# Substitutions in an antibody Fv modelled against a DUF3906 family protein

The starting design was an antibody Fv modelled on a DUF3906 family protein from Brevibacillus, with CDR-H3 lying along a target strand and CDR-H1 and CDR-H2 resting against a helix. All structures, and all judgements of whether a change helped binding, were computed rather than measured.

Target sequence: MFLYKVEIVTVENESFAAIVLAESDEKAFSYAESQFRRQLLTPPAIKEISVVEKKYVEKGKGYILETR

Starting design: VH: QVQLVQSGAEVKKPGASVKVSCKASGYTFTAYAIHWVRQAPGQGLEWMGTIFVSSGSTNYAQKFQGRVSMTRDTSTSTVYMELSSLRYEDTAVYYCARDLVVRRGNKLILLLNILAYWGQGTLVTVSS VL: QSVLTQPASVSGSPGQSITISCTGTSSDIGRYNSVSWYQQHPGKAPKLMIYEVSKRPSGVSSRFSGSKSGNTASLTISGLQAEDEADYYCFSETSSGINVFGGGTKLTVL

The predicted pose of the binder on its target:
């Protein structure tokens, strides 16, 4: 089980970061796409999905995401 | 080894529906989208639409809106394309195709509009 | 308009280079670096030859190369061989989120 940081880029070149728990890189694609659809009202068309980073799940692991 | 195996040829009458299957193997089925592309005899390739297997979300070419339905069955790793209200001009070979995944440095990247793996095609003939 | 224009046919002799054009608009080819090229022999499924303008998938000969300038993408085949005789299609995403093929080009090797 891994904690994934996944980047989703739309056809309009908007970038989104998705944080998902997944068993594998392929599952991370699956979960990130599903969360993108579920969490956006009118999700734009996706151009690419990238596994940027993964970590084994354990206490204290996480990602710092810049919000500015 | 990625394989996409499609159902056999079909003969249909005008006004009927056809449902073509595309069974996937050799990869994680839910991780990718499946595209449907058709080719009328002597003609070029025509993109019909895309199904994102994980969510079931679809995106259809405007020409087929209202007549096409793309679905999937994750228990059998199979995608379906159903085309209704068939016309003579719907006679074509129908292909399913899967996206390309590439590695760039330490990133694994799914390229959703690059048709890397193709099924063998299914001939649908519409005749009286 | 989201239609990609290709010449209906091109021809060349063995060993020569040929180029197939794919002209779109600022809403497709001119906007995105996603254009891909497919080779199709008679009775066969298409095969991916070039993706993201100029990249070759594993197993595709370096004789195949791609580029774009403005609203026109190009596929170049060098060292032309008899087995290169096929139909060639370009493919692109558009600003409307719909994908489109070019009309196709028949390559004849003389």
């Amino acid at each position: 089980m891994f904690l994934y940081k996944v980047e989703i880029v739309t056809v309009e070149n908007e970038s989104f970061a998705a944080i998902v728990l997944a068993e594998s890189d392929e599952k991370a694609f699956s979960y990130a796409e599903s969360q993108f659809r579920r969490q956006l009202l009118t999700p734009p068309a996706i151009k690419e999905i990238s596994v940027v980073e993964k970590k084994y799940v354990e206490k204290g692991k996480g990602y710092i995401l810049e919000t500015r | 080894q990625v394989q996409l195996v499609q159902s056999g040829a079909e003969v249909k009458k005008p006004g009927a529906s056809v449902k073509v299957s595309c069974k996937a193997s050799g990869y994680t089925f839910t991780a990718y989208a499946i595209h449907w592309v058709r080719q009328a005899p002597g003609q070029g390739l025509e993109w019909m639409g895309t199904i994102f297997v994980s969510s079931g979300s679809t995106n259809y070419a405007q020409k087929f809106q209202g007549r096409v339905s793309m679905t999937r069955d994750t228990s059998t790793s199979t995608v379906y394309m159903e085309l209704s209200s068939l016309r003579y001009e719907d006679t074509a070979v129908y292909y399913c195709a899967r996206d390309l995944v590439v590695r760039r440095g330490n990133k694994l990247i799914l390229l959703l509009n690059i048709l890397a793996y193709w099924g063998q095609g299914t001939l649908v003939t519409v005749s009286s | 308009q989201s239609v990609l224009t290709q010449p209906a046919s091109v021809s060349g002799s063995p060993g020569q280079s040929i180029t197939i054009s794919c002209t779109g608009t600022s809403s497709d080819i001119g906007r995105y670096n996603s254009v891909s090229w497919y080779q199709q022999h008679p009775g066969k499924a298409p095969k991916l030859m070039i993706y993201e303008v100029s990249k070759r998938p594993s197993g595709v000969s370096s004789r195949f190369s791609g580029s774009k300038s403005g609203n026109t993408a190009s596929l170049t085949i060098s060292g032309l061989q008899a087995e290169d005789e096929a139909d060639y299609y370009c493919f692109s995403e558009t600003s409307s989120g719909i994908n489109v093929f070019g009309g196709g080009t028949k390559l004849t090797v003389l």

Numbering is sequential along each chain, not by an antibody scheme. Binder residues are marked VH or VL.

VH L108, L110 and L112 made backbone hydrogen bonds with target V51, I49 and K47, respectively, much as a neighbouring strand in a sheet would. Between them, their side chains covered a largely hydrophobic surface that included target F29, I46 and I49. Along the helix, VH T28 and Y32 hydrogen-bonded to target E26, VH S54 to target S30 and S34, and VH S55 to target E33. VL contributed less, including a salt bridge from VL R31 to target E12. Each round modified the best design so far, called the parent sequence.

1. VH V101M lengthened a CDR-H3 valine that rested against target F29. In the model, the substitution left the binder far worse at binding, and no reliable pose emerged. Methionine is also hydrophobic but reaches farther, so the space beside the aromatic ring may have been too small for it.

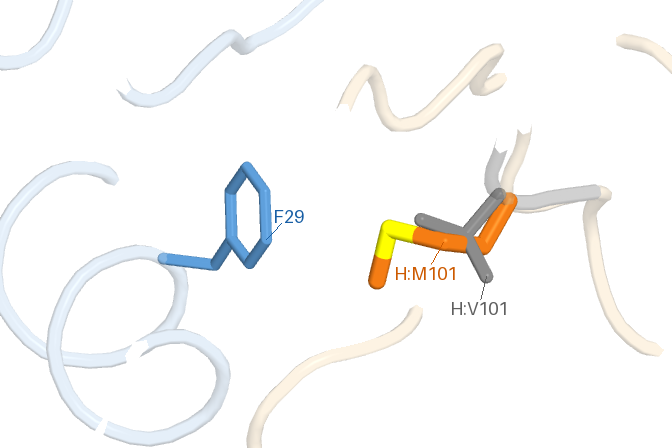
VH V101M is shown beside target F29, with the old side chain gray, the new one orange and the target blue. Here and below, any dashes link polar atoms that lie close in one sampled model; the description keeps to bonds found in a majority of the models.

2. VH L110I rearranged a leucine that touched target F29 and I49 and paired with the backbone of the latter. The variant was predicted to bind far worse than the parent sequence and could not be placed with confidence. Isoleucine matches leucine in size but branches at the beta carbon, next to the backbone, which suggested that shape mattered here beyond hydrophobicity.

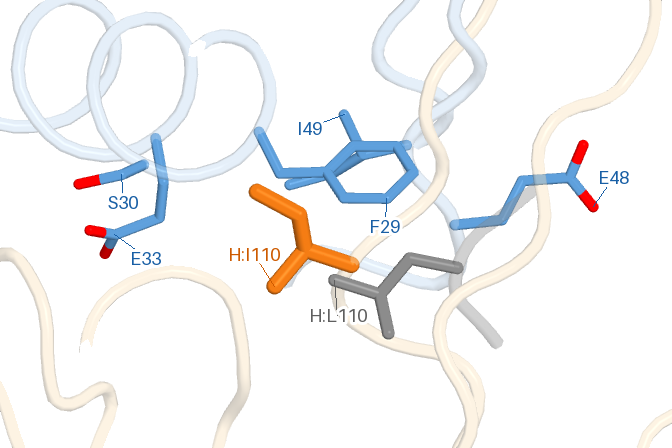
VH L110I is laid onto the earlier pose, with target F29, S30, E33, E48 and I49.

3. VH L110K put a positive charge at the same position over target F29 and I49. Predicted affinity fell. The lysine kept the backbone bond but turned to touch target S50 and form a salt bridge with target E48, while VH S54 lost its hydrogen bonds to the helix. The new ion pair apparently could not repay those losses and the missing hydrophobic cover.

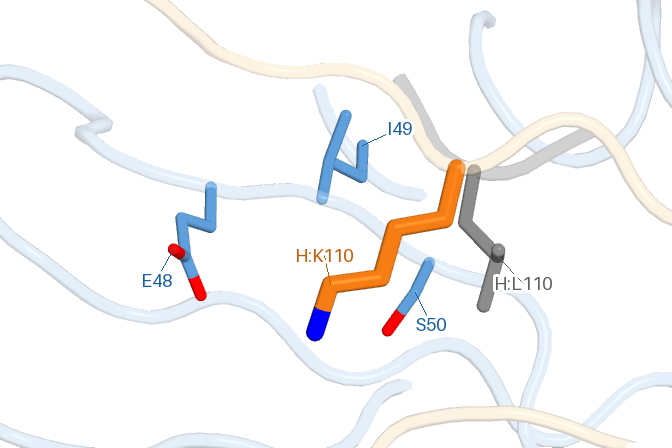
VH L110K is shown with target E48, I49 and S50, with the old binder laid onto the new pose.

4. VH N106S shortened a CDR-H3 asparagine that only grazed target V51 and V52. The prediction made this roughly neutral for binding, and the parent sequence was kept. Serine found no consistent contact, so exchanging small polar residues at this margin probably mattered little.

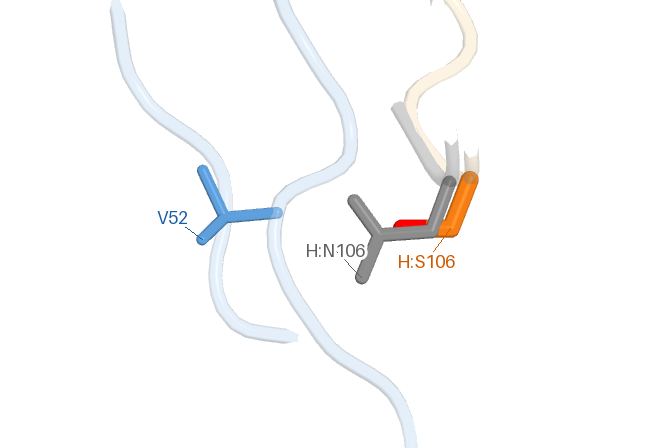
VH N106S is shown near target V52.

5. VH L108I altered the leucine that lay against target D25 and F29 and paired with the backbone of target V51. Computed affinity was greatly diminished, and the model gave no dependable pose. As at VH 110, moving the branch toward the backbone may have crowded the paired strands or spoiled the fit against the helix.

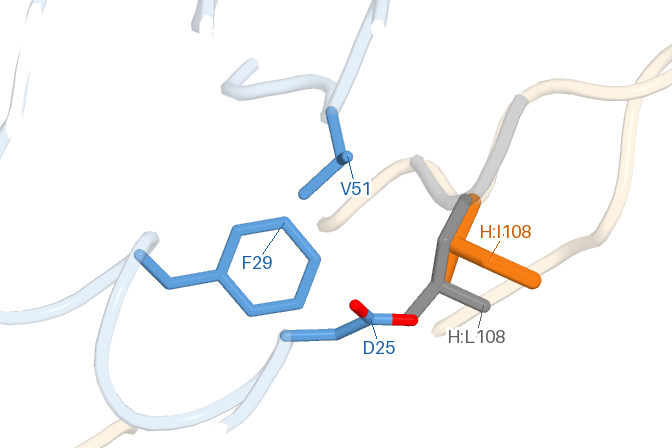
VH L108I is shown with target D25, F29 and V51.

6. VH L110I returned together with VL S95D in CDR-L3. The leucine had covered target F29 and I49, while the serine had only brushed target E12. The variant was expected to associate far less readily than the parent sequence, and its placement was uncertain. Round 2 suggested that the VH substitution was enough to explain this, leaving the aspartate's own effect unknown.

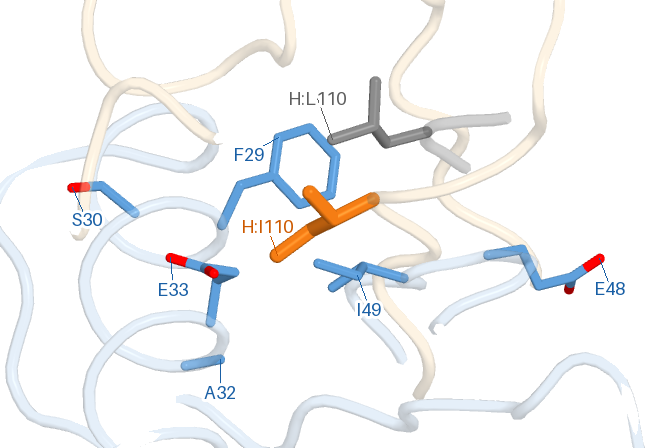
VH L110I is laid onto the earlier pose, among target residues including F29, A32, E33 and I49.

7. VH Y32R and VH L112D introduced two charges. The tyrosine had hydrogen-bonded to target E26, and the leucine had lain across target I46, K47 and I49. The pair left the modelled binder far worse at binding, with no trustworthy pose. Burying aspartate against hydrophobic side chains was plausibly costly, but losing the tyrosine could also have contributed.

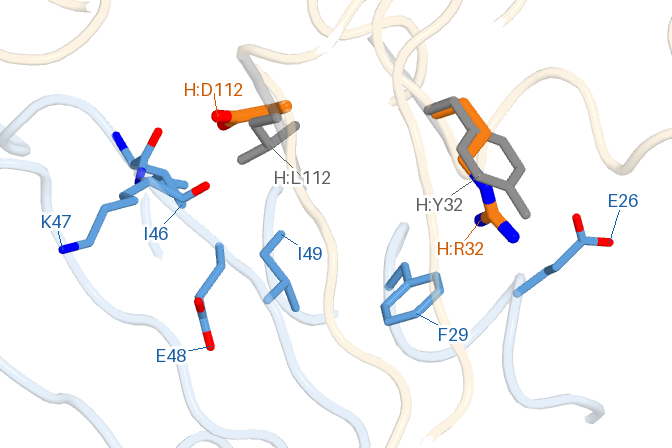
VH L112D and VH Y32R are laid onto the earlier pose, with target E26, F29 and I46 through I49.

8. VH I109T placed a hydroxyl where an isoleucine had pressed against target E48. According to the prediction, the variant bound far better, and it became the parent sequence. Threonine kept that contact and added a hydrogen bond to target S50. Elsewhere, VH R104 gained a salt bridge with target E48, and VL Y32 lost contact with target V11. Side chains alternate sides along a strand, so this one faced a more polar surface than its leucine neighbours did, which probably favored a small polar residue.

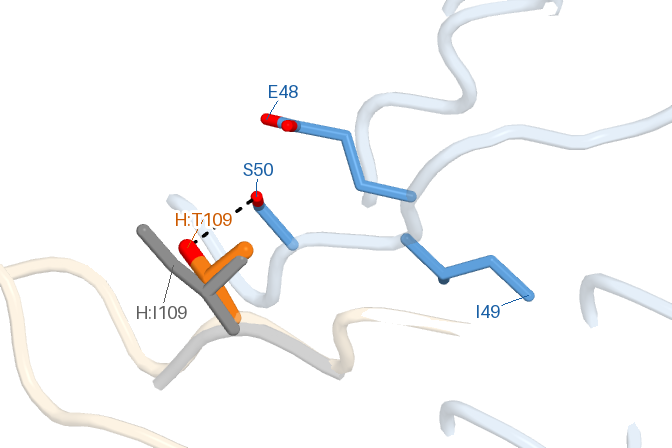
VH I109T is shown with target E48, I49 and S50.

9. VH R104W and VH L108R replaced the arginine paired with target E48 and the leucine touching target D25 and F29. Modelled affinity dropped. The tryptophan made no lasting contact. The new arginine kept the backbone bond and formed a salt bridge with target D25, but neither it nor VH A31 now touched target F29. Trading one salt bridge for another while uncovering the ring was a likely cost, though neither substitution was tested alone.

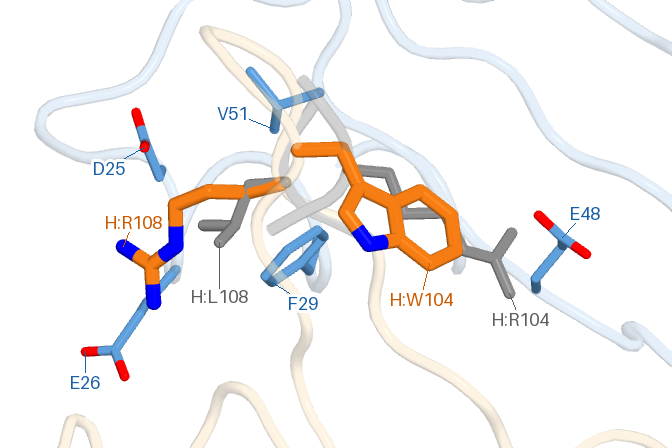
VH L108R and VH R104W are shown with target D25, E26, F29, E48 and V51.

10. VH L110Y and VL E93V changed the leucine over target F29 and I49 and a CDR-L3 glutamate against target K47. The combination was a heavy loss for predicted binding and yielded no reliable pose. An oversized ring would fit the earlier sensitivity of VH 110, but removing an acid near a lysine may also have hurt.

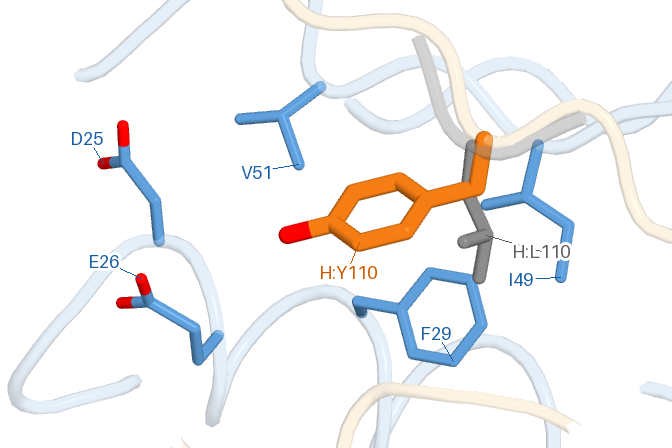
VH L110Y is shown with target D25, E26, F29, I49 and V51.

11. VH L112I reshaped the leucine that spanned target I46, K47 and I49. Computed affinity improved, and the substitution joined VH I109T in the parent sequence. Isoleucine still touched target I46 and K47 and kept the backbone bond, though it no longer reached target I49. VL Y32 gained a hydrogen bond to the backbone of target V11, while VL R31 lost its salt bridge and VH T28 left target K27. Beta-branched residues favor extended backbones, so isoleucine may have steadied the strand at a position with room for it.

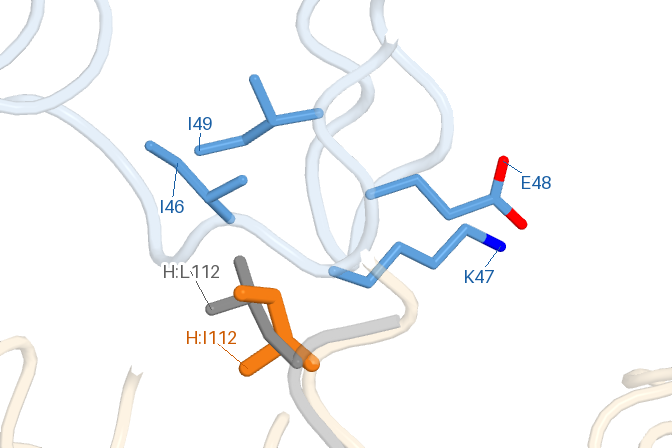
VH L112I is shown with target I46, K47, E48 and I49.

12. VH V101P and VL R31Q replaced the valine against target F29 and a CDR-L1 arginine that by then had no regular partner. The variant was predicted to associate about as readily as the parent sequence and was not adopted. Proline made no persistent contact, glutamine skimmed target N13, and VH L110 lost its side-chain contact with target I49. Taken with round 1, this suggested that staying compact mattered more at VH 101 than touching the ring.

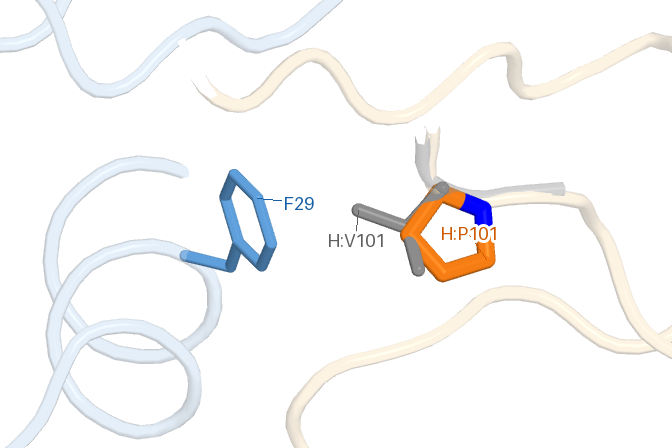
VH V101P is shown beside target F29.

13. VH T109H and VH L111H put rings at two positions that touched target E48, the threonine also bonding to target S50. In the model, binding became far worse. Yet VH H109 hydrogen-bonded to both residues, and VH H111 still touched target E48. Among other shifts, VH K107 lost a salt bridge with target E7 while VL R31 regained its own. The contacts did not clearly explain so large a drop.

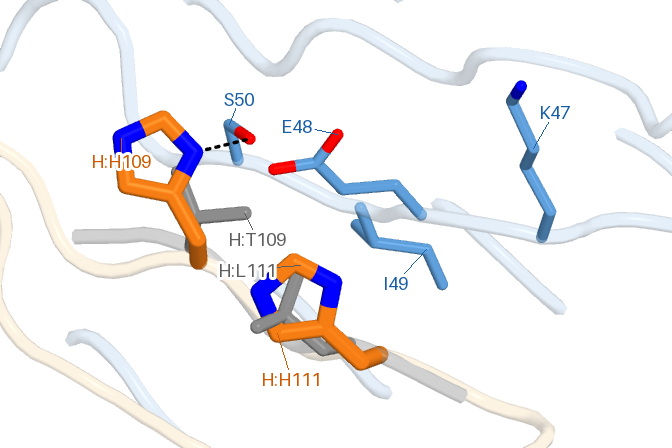
VH T109H and VH L111H are shown with target K47, E48, I49 and S50.

14. VH I114V trimmed a CDR-H3 residue that had no consistent contact with the target. The variant was predicted to bind much like the parent sequence, which stayed unchanged. Valine made no such contact either, so the missing carbon was probably of little consequence to the interface.

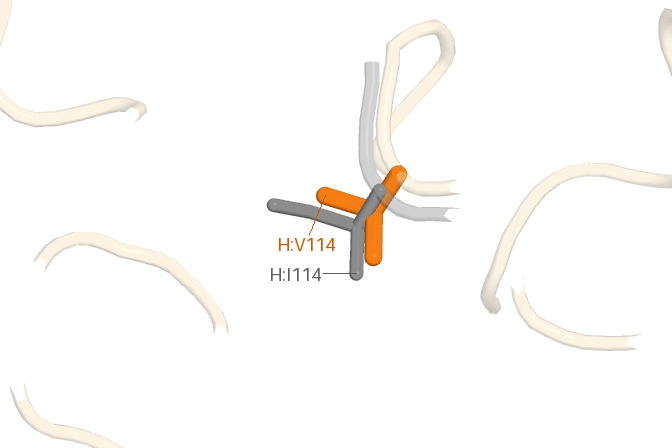
VH I114V is shown, with no target residue near enough to draw.

15. VH T109V exchanged a hydroxyl for a methyl on the threonine that touched target E48 and bonded to target S50. Predicted affinity fell. Valine kept the first contact but could not make the hydrogen bond. Because the two side chains are nearly alike in shape, this pointed to the hydroxyl as part of the gain in round 8.

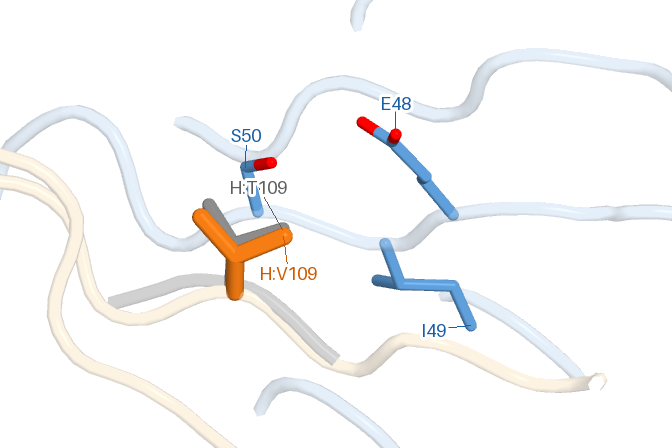
VH T109V is shown with target E48, I49 and S50.

16. VL T94S removed a methyl from a CDR-L3 residue without a stable target contact. It was about neutral for computed binding and was not carried forward. Serine likewise stayed clear of the target. The salt bridge from VL R31 to target E12 reappeared, suggesting that this pair added little.

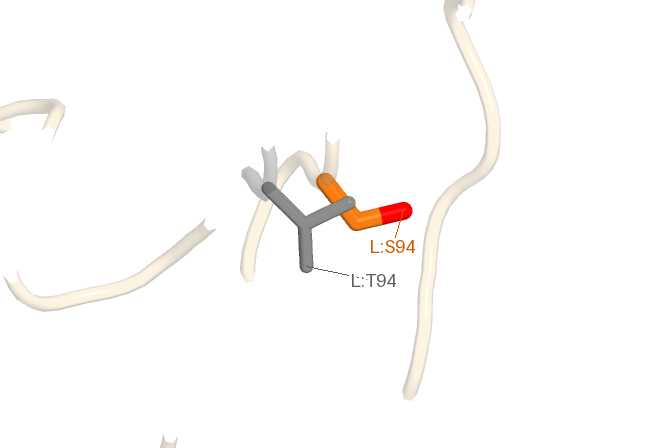
VL T94S is shown, with no target residue close enough to include.

17. VH D99G and VH I114V changed residues near opposite ends of CDR-H3, neither in regular contact with the target. Predicted affinity improved, and both were kept. The new residues also stayed clear, but VH T28, T30 and K107 gained contacts with target K27, S30 and S50, respectively, while VH V101 and L110 lost side-chain contacts with target F29 and I49, respectively. Since VH I114V alone had been neutral, glycine probably drove the gain, alone or with the valine, perhaps by letting the loop settle differently.

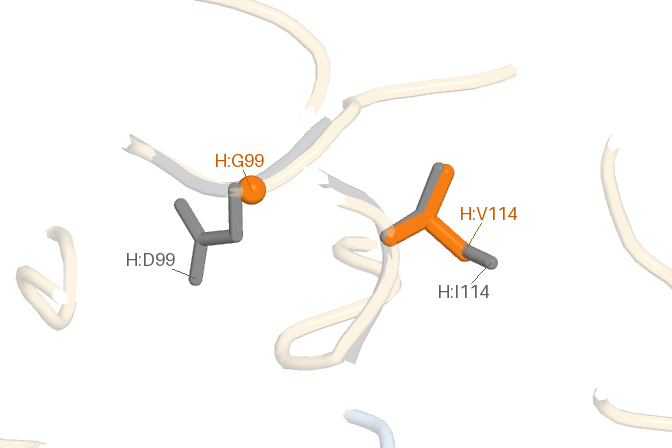
VH D99G and VH I114V are shown, with no target residue near enough to draw.

The best design carried VH D99G, I109T, L112I and I114V. It was predicted to bind far better than the starting design, and its interface was modelled with confidence.

Final design: VH: QVQLVQSGAEVKKPGASVKVSCKASGYTFTAYAIHWVRQAPGQGLEWMGTIFVSSGSTNYAQKFQGRVSMTRDTSTSTVYMELSSLRYEDTAVYYCARGLVVRRGNKLTLLINVLAYWGQGTLVTVSS VL: QSVLTQPASVSGSPGQSITISCTGTSSDIGRYNSVSWYQQHPGKAPKLMIYEVSKRPSGVSSRFSGSKSGNTASLTISGLQAEDEADYYCFSETSSGINVFGGGTKLTVL

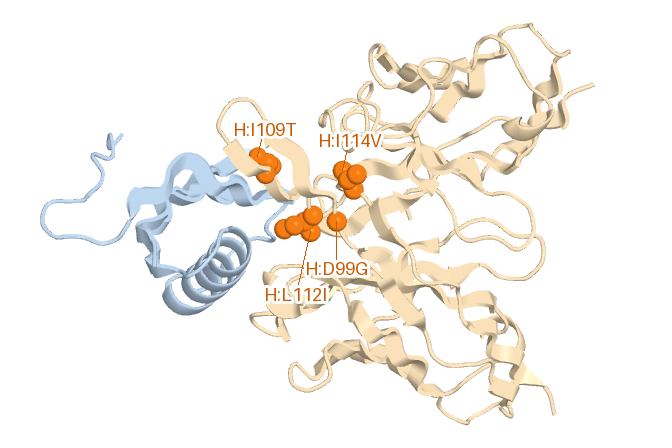
The final complex is shown with the target pale blue, the binder pale orange and the side chains that differ from the start as orange spheres.

The predictions favored a binder whose CDR-H3 paired with the backbone of target K47, I49 and V51 and matched the chemistry on each face of that strand. The hydrophobic face called for leucine at VH 108 and 110, against target F29, and isoleucine at VH 112, near target I46. The polar face called for threonine at VH 109, bonded to target S50, accompanied in the best design by salt bridges from VH R104 and K107 to target E48 and E7. Glycine at VH 99, tested only alongside valine at VH 114, appeared to help indirectly. Hydroxyl-bearing residues in CDR-H1 and CDR-H2 held the helix at target E26, S30, E33 and S34, though their preferences went largely untested.

The predictions disfavored isoleucine at VH 108 or 110, a long side chain at VH 101, a purely hydrophobic residue at VH 109, and paired histidines at VH 109 and 111. Every variant with a charge at VH 108, 110 or 112 was also predicted to bind worse, even when it gained a salt bridge.